# A minibinder against a putative quinol monooxygenase

A tryptophan is the only aromatic residue in this site on a putative quinol monooxygenase from Methylococcaceae. Its company includes arginines, lysines and small nonpolar side chains, spread over helices and a loop.

Target sequence: MIELHLLIHLPRRQKRTVLAAFQSLAKWARAEHGCISVELFVAASDPGCLCYVETWKSEAELRQMIRSRHFSQLIALMECASKAPACEFRIIEQTYGLELAAQVRAHRAAEQRLAPGRRPSVGMIFSDNDFNYTNEENKP

Starting binder, 93 residues: MISKKELIKSAIKSLRNLAELFEEENGSGELDKKEAKIFLKVMKALVADFEDDVDEVNKILEKAAKSKNAREIAEALIDFLEKKLEELEEEEE

The two are predicted to dock like this:
Amino acid sequence: MIELHLLIHLPRRQKRTVLAAFQSLAKWARAEHGCISVELFVAASDPGCLCYVETWKSEAELRQMIRSRHFSQLIALMECASKAPACEFRIIEQTYGLELAAQVRAHRAAEQRLAPGRRPSVGMIFSDNDFNYTNEENKP
Amino acid sequence: MISKKELIKSAIKSLRNLAELFEEENGSGELDKKEAKIFLKVMKALVADFEDDVDEVNKILEKAAKSKNAREIAEALIDFLEKKLEELEEEEE
């Protein structure tokens, strides 16, 4: 998988306008063959800082997108930036889910229990299922 | 695949929304000279699929930019797109 990763500072008085233009381009790109996803993020502390991410199935399909009018439209919007934008093409070789973390945590737990005959304290019980219940208090 | 008619309908909706967002963000549709240049780039980006009509689009936007008003610029381009949509609907008959 290959990502187009764009970091852009939206113009001061047109932040929402230019953001909505990126959303329009994203909608079109999602319909293209070989597009896996397009995601838009804004910084929680700075809504003028946009991260625009397109994910493509292969290098061949990414190269086709770069030659397309869609990428010309992205360049035009990048030129609206208040600062020089950062644009990167990232090759993603592997992605791991929470199974990686579970494997690491299980291995560490096994090492901690090398001394047989000791029971874990109540706060030391390893269980991924212990957080399946929630103690919620309903308001009015 | 998205049809050309659907692309035009989507562009019209987007142009109207962008003008509304500008007015909401700034309290008016008025654009200074620098803001108008940026707004025109955004308008052009959203209608880039009309390559055969580039000269007409540029003339429309140059004339509408004199208003220095986001809604007037967007509506001028929407009128062009509505004409193109009507032409496509006539071709289906």
């Amino acid at each position: 998988m290959i990502e187009l990763h764009l970091l852009i500072h939206l113009p001061r008085r047109q932040k929402r306008t230019v953001l909505a233009a990126f959303q329009s381009l994203a909608k079109w790109a999602r319909a293209e063959h070989g597009c896996i996803s397009v995601e838009l993020f804004v910084a929680a502390s700075d809504p003028g800082c946009l991260c625009y991410v397109e994910t493509w199935k292969s290098e061949a399909e990414l190269r086709q997108m770069i030659r397309s009018r869609h990428f010309s439209q992205l360049i035009a919007l990048m030129e609206c930036a208040s600062k020089a934008p950062a644009c990167e093409f990232r090759i993603i070789e592997q992605t791991y889910g929470l199974e990686l973390a579970a494997q690491v945590r299980a291995h560490r737990a096994a090492e901690q229990r090398l001394a047989p005959g000791r029971r874990p304290s109540v706060g030391m019980i390893f269980s991924d299922n212990d957080f399946n219940y929630t103690n919620e208090e309903n308001k009015p | 695949m998205i049809s050309k008619k659907e692309l035009i309908k989507s562009a019209i909706k987007s142009l109207r929304n962008l003008a509304e967002l500008f007015e909401e963000e700034n309290g008016s549709g008025e654009l200074d000279k620098k803001e108008a240049k940026i707004f025109l780039k955004v308008m052009k980006a959203l209608v880039a699929d009309f390559e055969d009509d580039v000269d007409e689009v540029n003339k429309i936007l140059e004339k509408a930019a004199k208003s220095k008003n986001a809604r007037e610029i967007a509506e001028a381009l929407i009128d062009f797109l509505e004409k193109k949509l009507e032409e496509l609907e006539e071709e289906e008959e």

Every structure and every effect on binding described here comes from computer prediction, and none is measured. Each round changes the binder and compares the result with the parent sequence, the best design so far.

## The two binder helices and their surroundings

Round 1 makes V47T in helix 2, where the valine has no steady contact with the target. The modelled interaction is essentially unchanged. Threonine makes no steady contact either, although binder E25 loses its hydrogen bond to the backbone of target K15. The parent sequence stays.

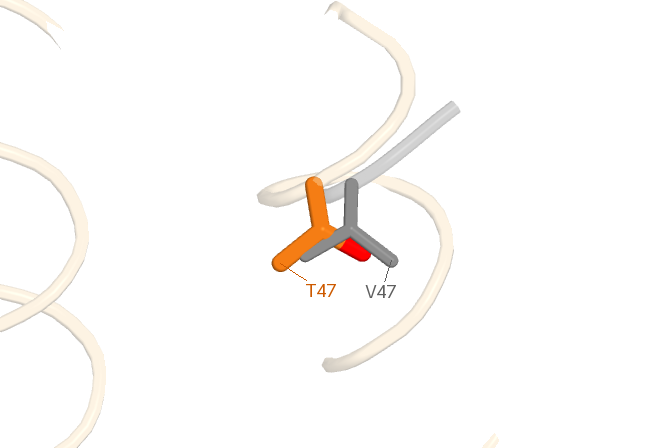
V47T, with no target residue near enough to draw; close-ups show the old side chain in gray, the new in orange and target residues in blue. The close-ups each come from a single predicted structure, whose polar contacts are dashed; the text goes by what most predictions agree on, which may be fewer bonds.

Round 2 brings F22M to helix 1, replacing a ring that rests against target Q14. The result is a large predicted loss, and the binder can no longer be placed with confidence. A flexible methionine probably cannot supply the broad, rigid surface of phenylalanine.

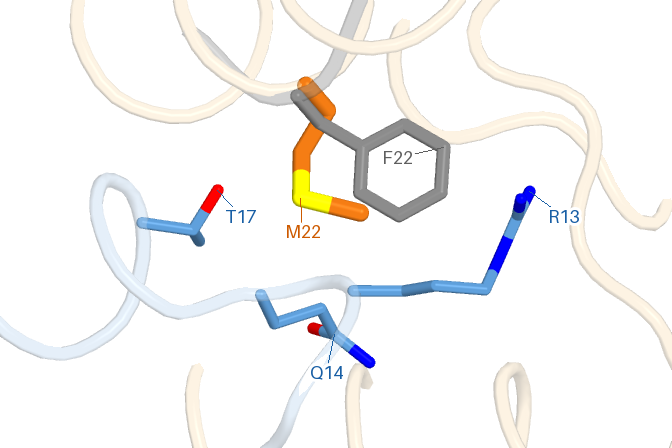
F22M laid onto the parent's pose, near target R13, Q14 and T17.

In round 3, E35G removes a helix 2 glutamate that packs and forms a salt bridge with target R13, while its backbone hydrogen-bonds to target Q14. Predicted binding holds level, and the change is not kept. Glycine retains only the backbone bond, and binder N26 loses a hydrogen bond to target R13. This salt bridge appears dispensable, perhaps because water competes well for surface charges.

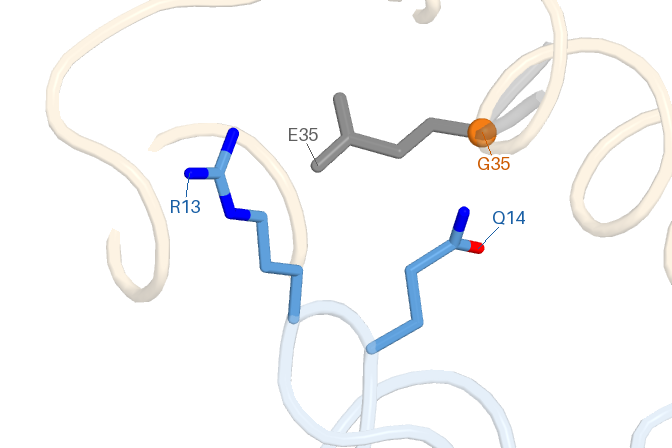
E35G beside target R13 and Q14.

Round 4 tries M1S at the binder's N-terminus, which has no lasting hold on the target. The change is computed to be neutral and is dropped. Serine is just as uninvolved.

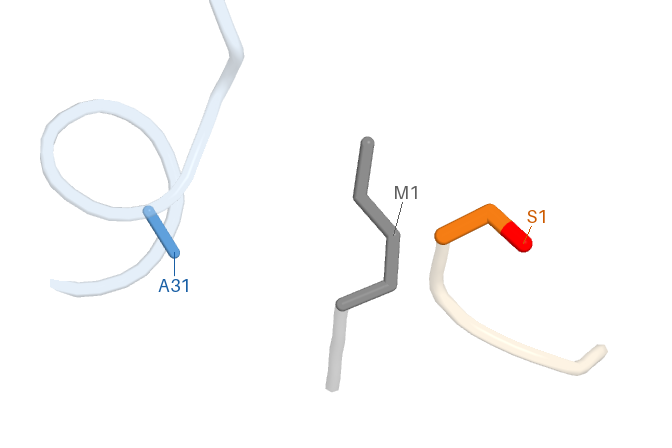
M1S with target A31.

Round 5 combines E35K, at the glutamate paired with target R13, and A45S, at an alanine whose backbone hydrogen-bonds to target Q73. The modelled interaction gets weaker, and no reliable pose emerges. Lysine may repel the arginine, or serine may suit the helix less well than alanine; the effects cannot be separated.

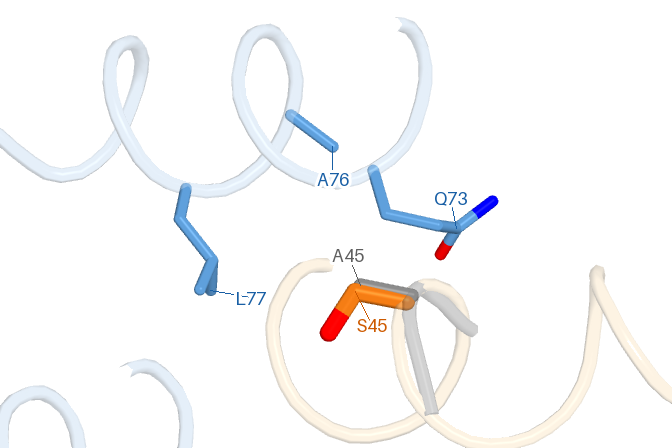
A45S near target Q73, A76 and L77.

## Around the target's R13 to T17 stretch

Round 6 makes L21S, shortening a helix 1 side chain that lies against target R16. There is no appreciable predicted gain or loss, so leucine stays. Serine only grazes the arginine, suggesting that this packing contributes little.

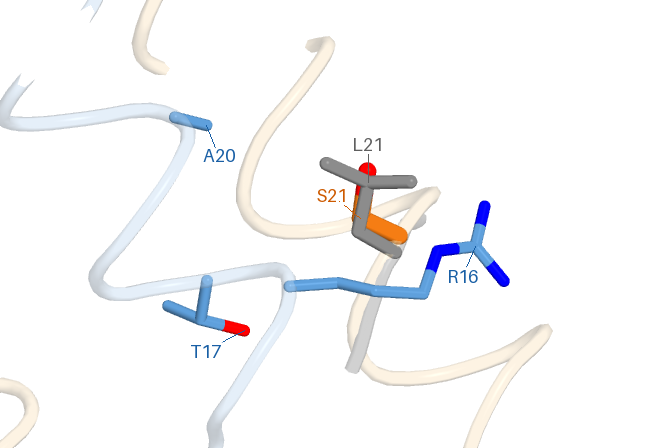
L21S facing target R16, T17 and A20.

Round 7 tests E25A. The glutamate packs against target K15 and R16 and hydrogen-bonds to their backbone. Alanine is computed to be strongly unfavorable, leaving the binder's position uncertain. Backbone NH groups at the start of a helix lack their usual partners, and a carboxylate caps them well. Losing such a cap is the likely cost.

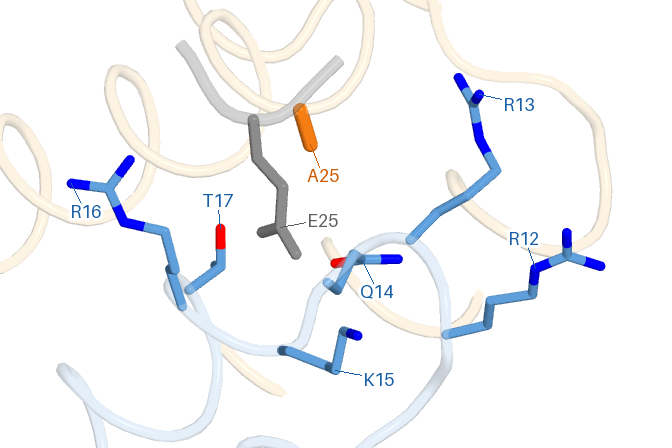
E25A laid onto the parent's pose, beside target residues R12 through T17.

Round 8 pairs V42Y with A48W. The valine lightly brushes target V18, A21, L77 and C80, while the alanine packs on target Q73 and bonds through its backbone to target R69. A large predicted loss follows, with no dependable pose. Either new ring could be too bulky to fit between the proteins.

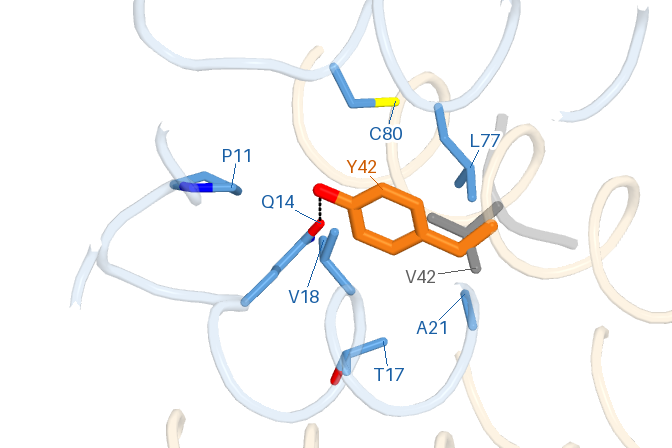
V42Y among target residues including V18, A21, L77 and C80.

With L21F, round 9 returns to the leucine against target R16. The modelled interaction gets much weaker, and the complex is poorly defined. Since serine is tolerated here, the position probably has a limit on bulk and little need for nonpolar contact.

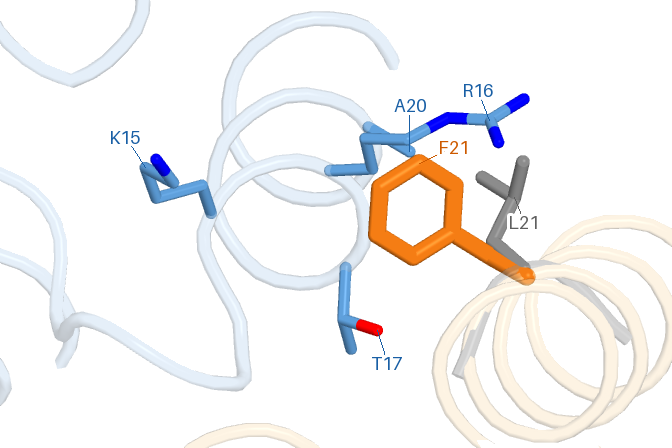
L21F laid onto the parent's pose, near target K15, R16, T17 and A20.

Round 10 applies E25W and D49N, replacing the glutamate bonded to the backbone of target K15 and R16 and an aspartate salt-bridged to target R69. The pair is computed to be unfavorable and yields no trustworthy pose. Like alanine, tryptophan cannot cap the backbone, but the lost charge at position 49 may also matter.

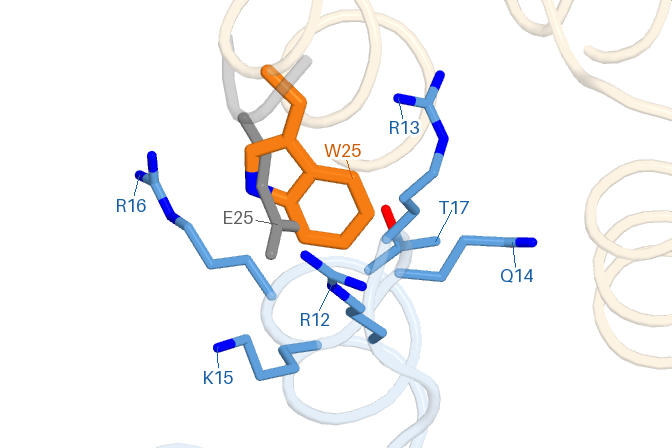
E25W laid onto the parent's pose, beside target residues R12 through T17.

In round 11, E24K alters a glutamate salt-bridged to target R16, and F39Q a phenylalanine packed on target T17. Together they bring a large predicted loss, and the binder has no settled placement. Charge repulsion, the missing ring or both could be responsible.

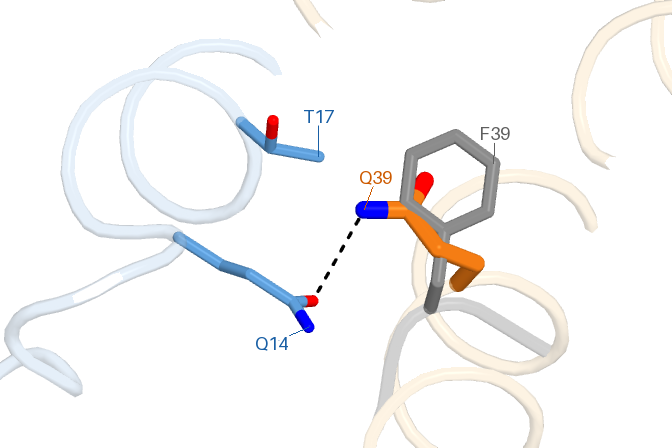
F39Q near target Q14 and T17.

Round 12 joins E24I and E35K, at the glutamates paired with target R16 and R13, respectively. The modelled interaction weakens, with the pose unresolved. Both variants carrying E35K fare worse while glycine is tolerated, which hints at repulsion from target R13, though lysine is never tested alone.

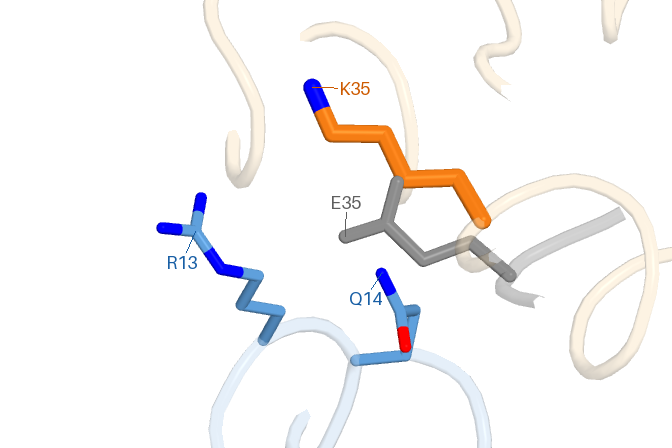
E35K beside target R13 and Q14.

## The target's A76 to C80 patch and the binder's far side

Round 13 makes K41T in helix 2, where lysine forms a salt bridge with target E79 and packs on target C80. This gives a predicted gain and becomes the parent sequence. Threonine gives up the salt bridge but sits against target A76, L77 and C80, and its short, branched side chain probably suits this nonpolar patch better. Elsewhere, binder F22 and E25 gain hydrogen bonds to target T17, while N26, E35 and F39 each lose a contact.

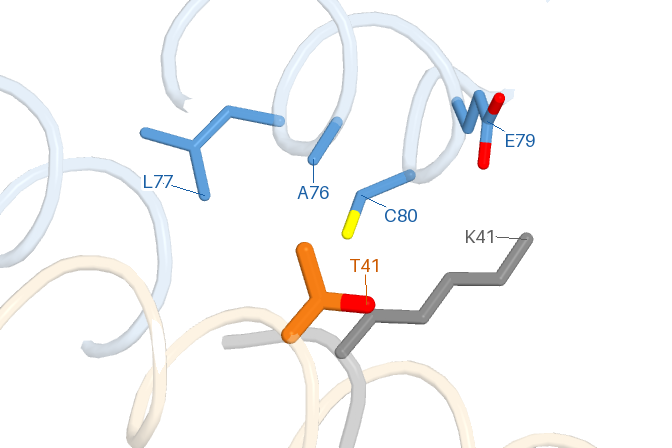
K41T with target A76, L77, E79 and C80.

Round 14 tries E75D in helix 4, at a glutamate with no steady target contact. The change is computed to be unfavorable and is discarded. Aspartate also stays clear of the target, yet the new bonds to target T17 disappear as some earlier contacts return. Nothing local explains this, though aspartate's poorer helix propensity could play a part.

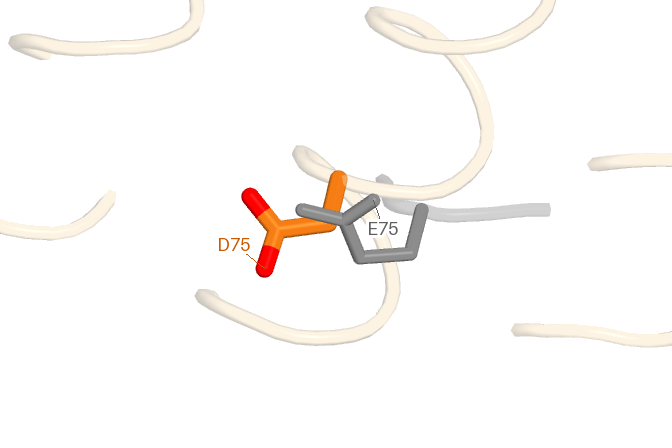
E75D, with no target residue close enough to draw.

## Along the target's T17 to K27 helix and its preceding loop

Round 15 combines S3T, at a serine with no regular target contact, and L18G, at a leucine now packed on target A20. The modelled interaction gets stronger, and both changes enter the parent sequence. Threonine stays off the target and glycine only skims target T17. Binder N26 and E35 gain contacts with target R13, while F22 loses those with target T17. Removing bulk may let helix 1 settle differently, but neither change can be credited alone.

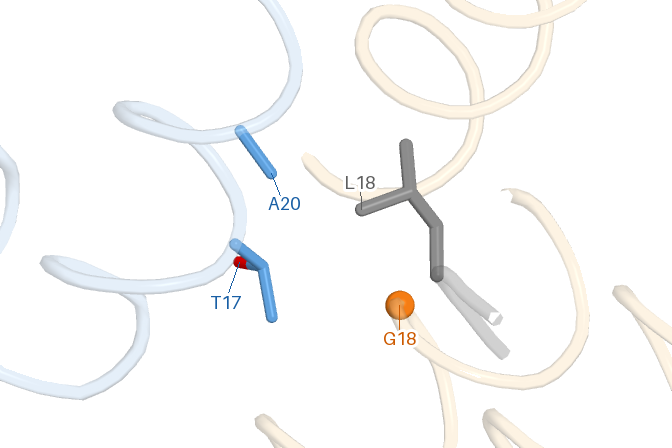
L18G opposite target T17 and A20.

Round 16 makes E35D, shortening the glutamate that packs and pairs with target R13 and bonds through its backbone to target Q14. The computed outcome is about even, so glutamate remains. Aspartate keeps all these contacts, consistent with a position that is relaxed about side-chain length.

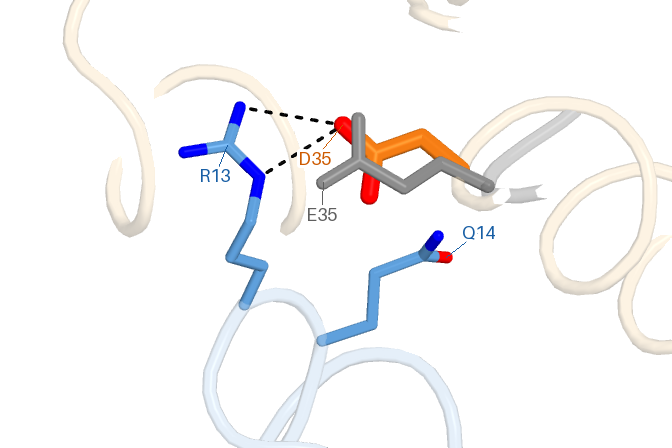
E35D beside target R13 and Q14.

Round 17 introduces S14D in helix 1, where serine has no steady partner on the target. It is computed to be favorable and is kept. Aspartate forms a salt bridge with target K27, plausibly securing another part of the helix. Binder F22 and E25 regain hydrogen bonds to target T17, while E35 loses its salt bridge to target R13.

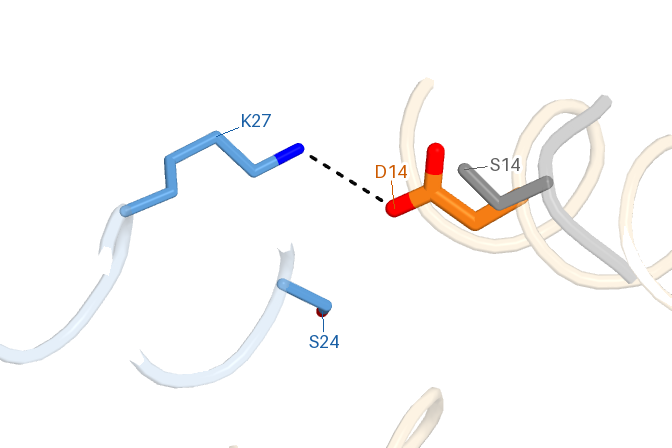
S14D near target S24 and K27.

## What this target asks of a binder

The best design carries S3T, S14D, L18G and K41T. Its interface is predicted with confidence, and its modelled interaction is much stronger than that of the starting binder.

Final sequence: MITKKELIKSAIKDLRNGAELFEEENGSGELDKKEAKIFLTVMKALVADFEDDVDEVNKILEKAAKSKNAREIAEALIDFLEKKLEELEEEEE

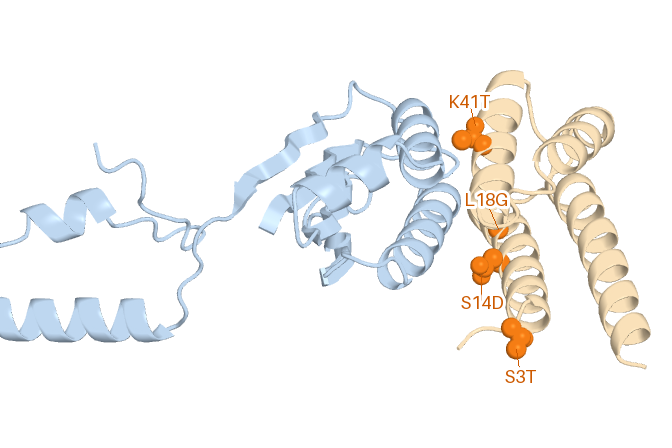
The final complex, with the target in pale blue, the binder in pale orange and side chains that differ from the start as orange spheres.

The predictions favor a binder anchored on the target's Q14 to T17 segment, with glutamate at binder position 25 to cap the backbone and phenylalanine at 22 to cover target Q14. They also favor aspartate at 14, facing target K27, and a compact threonine at 41, against target A76, L77 and C80. Glycine at 18 is favored only as tested, together with T3.

Less certain support comes from binder E24, paired with target R16, and from F39 and V42, packed on target T17, since these are changed only in pairs. Binder L7 on the target's tryptophan, W28, and I38 on target P11, Q14 and C80 add packing that goes untested. Position 35 accepts glycine or either acid, and position 21 accepts serine.

The predictions argue against removing the carboxylate at 25 or the ring at 22, and against an aromatic ring at 21. More tentatively, they disfavor large rings at 42 and 48, and lysines facing the target's arginines R13 and R16.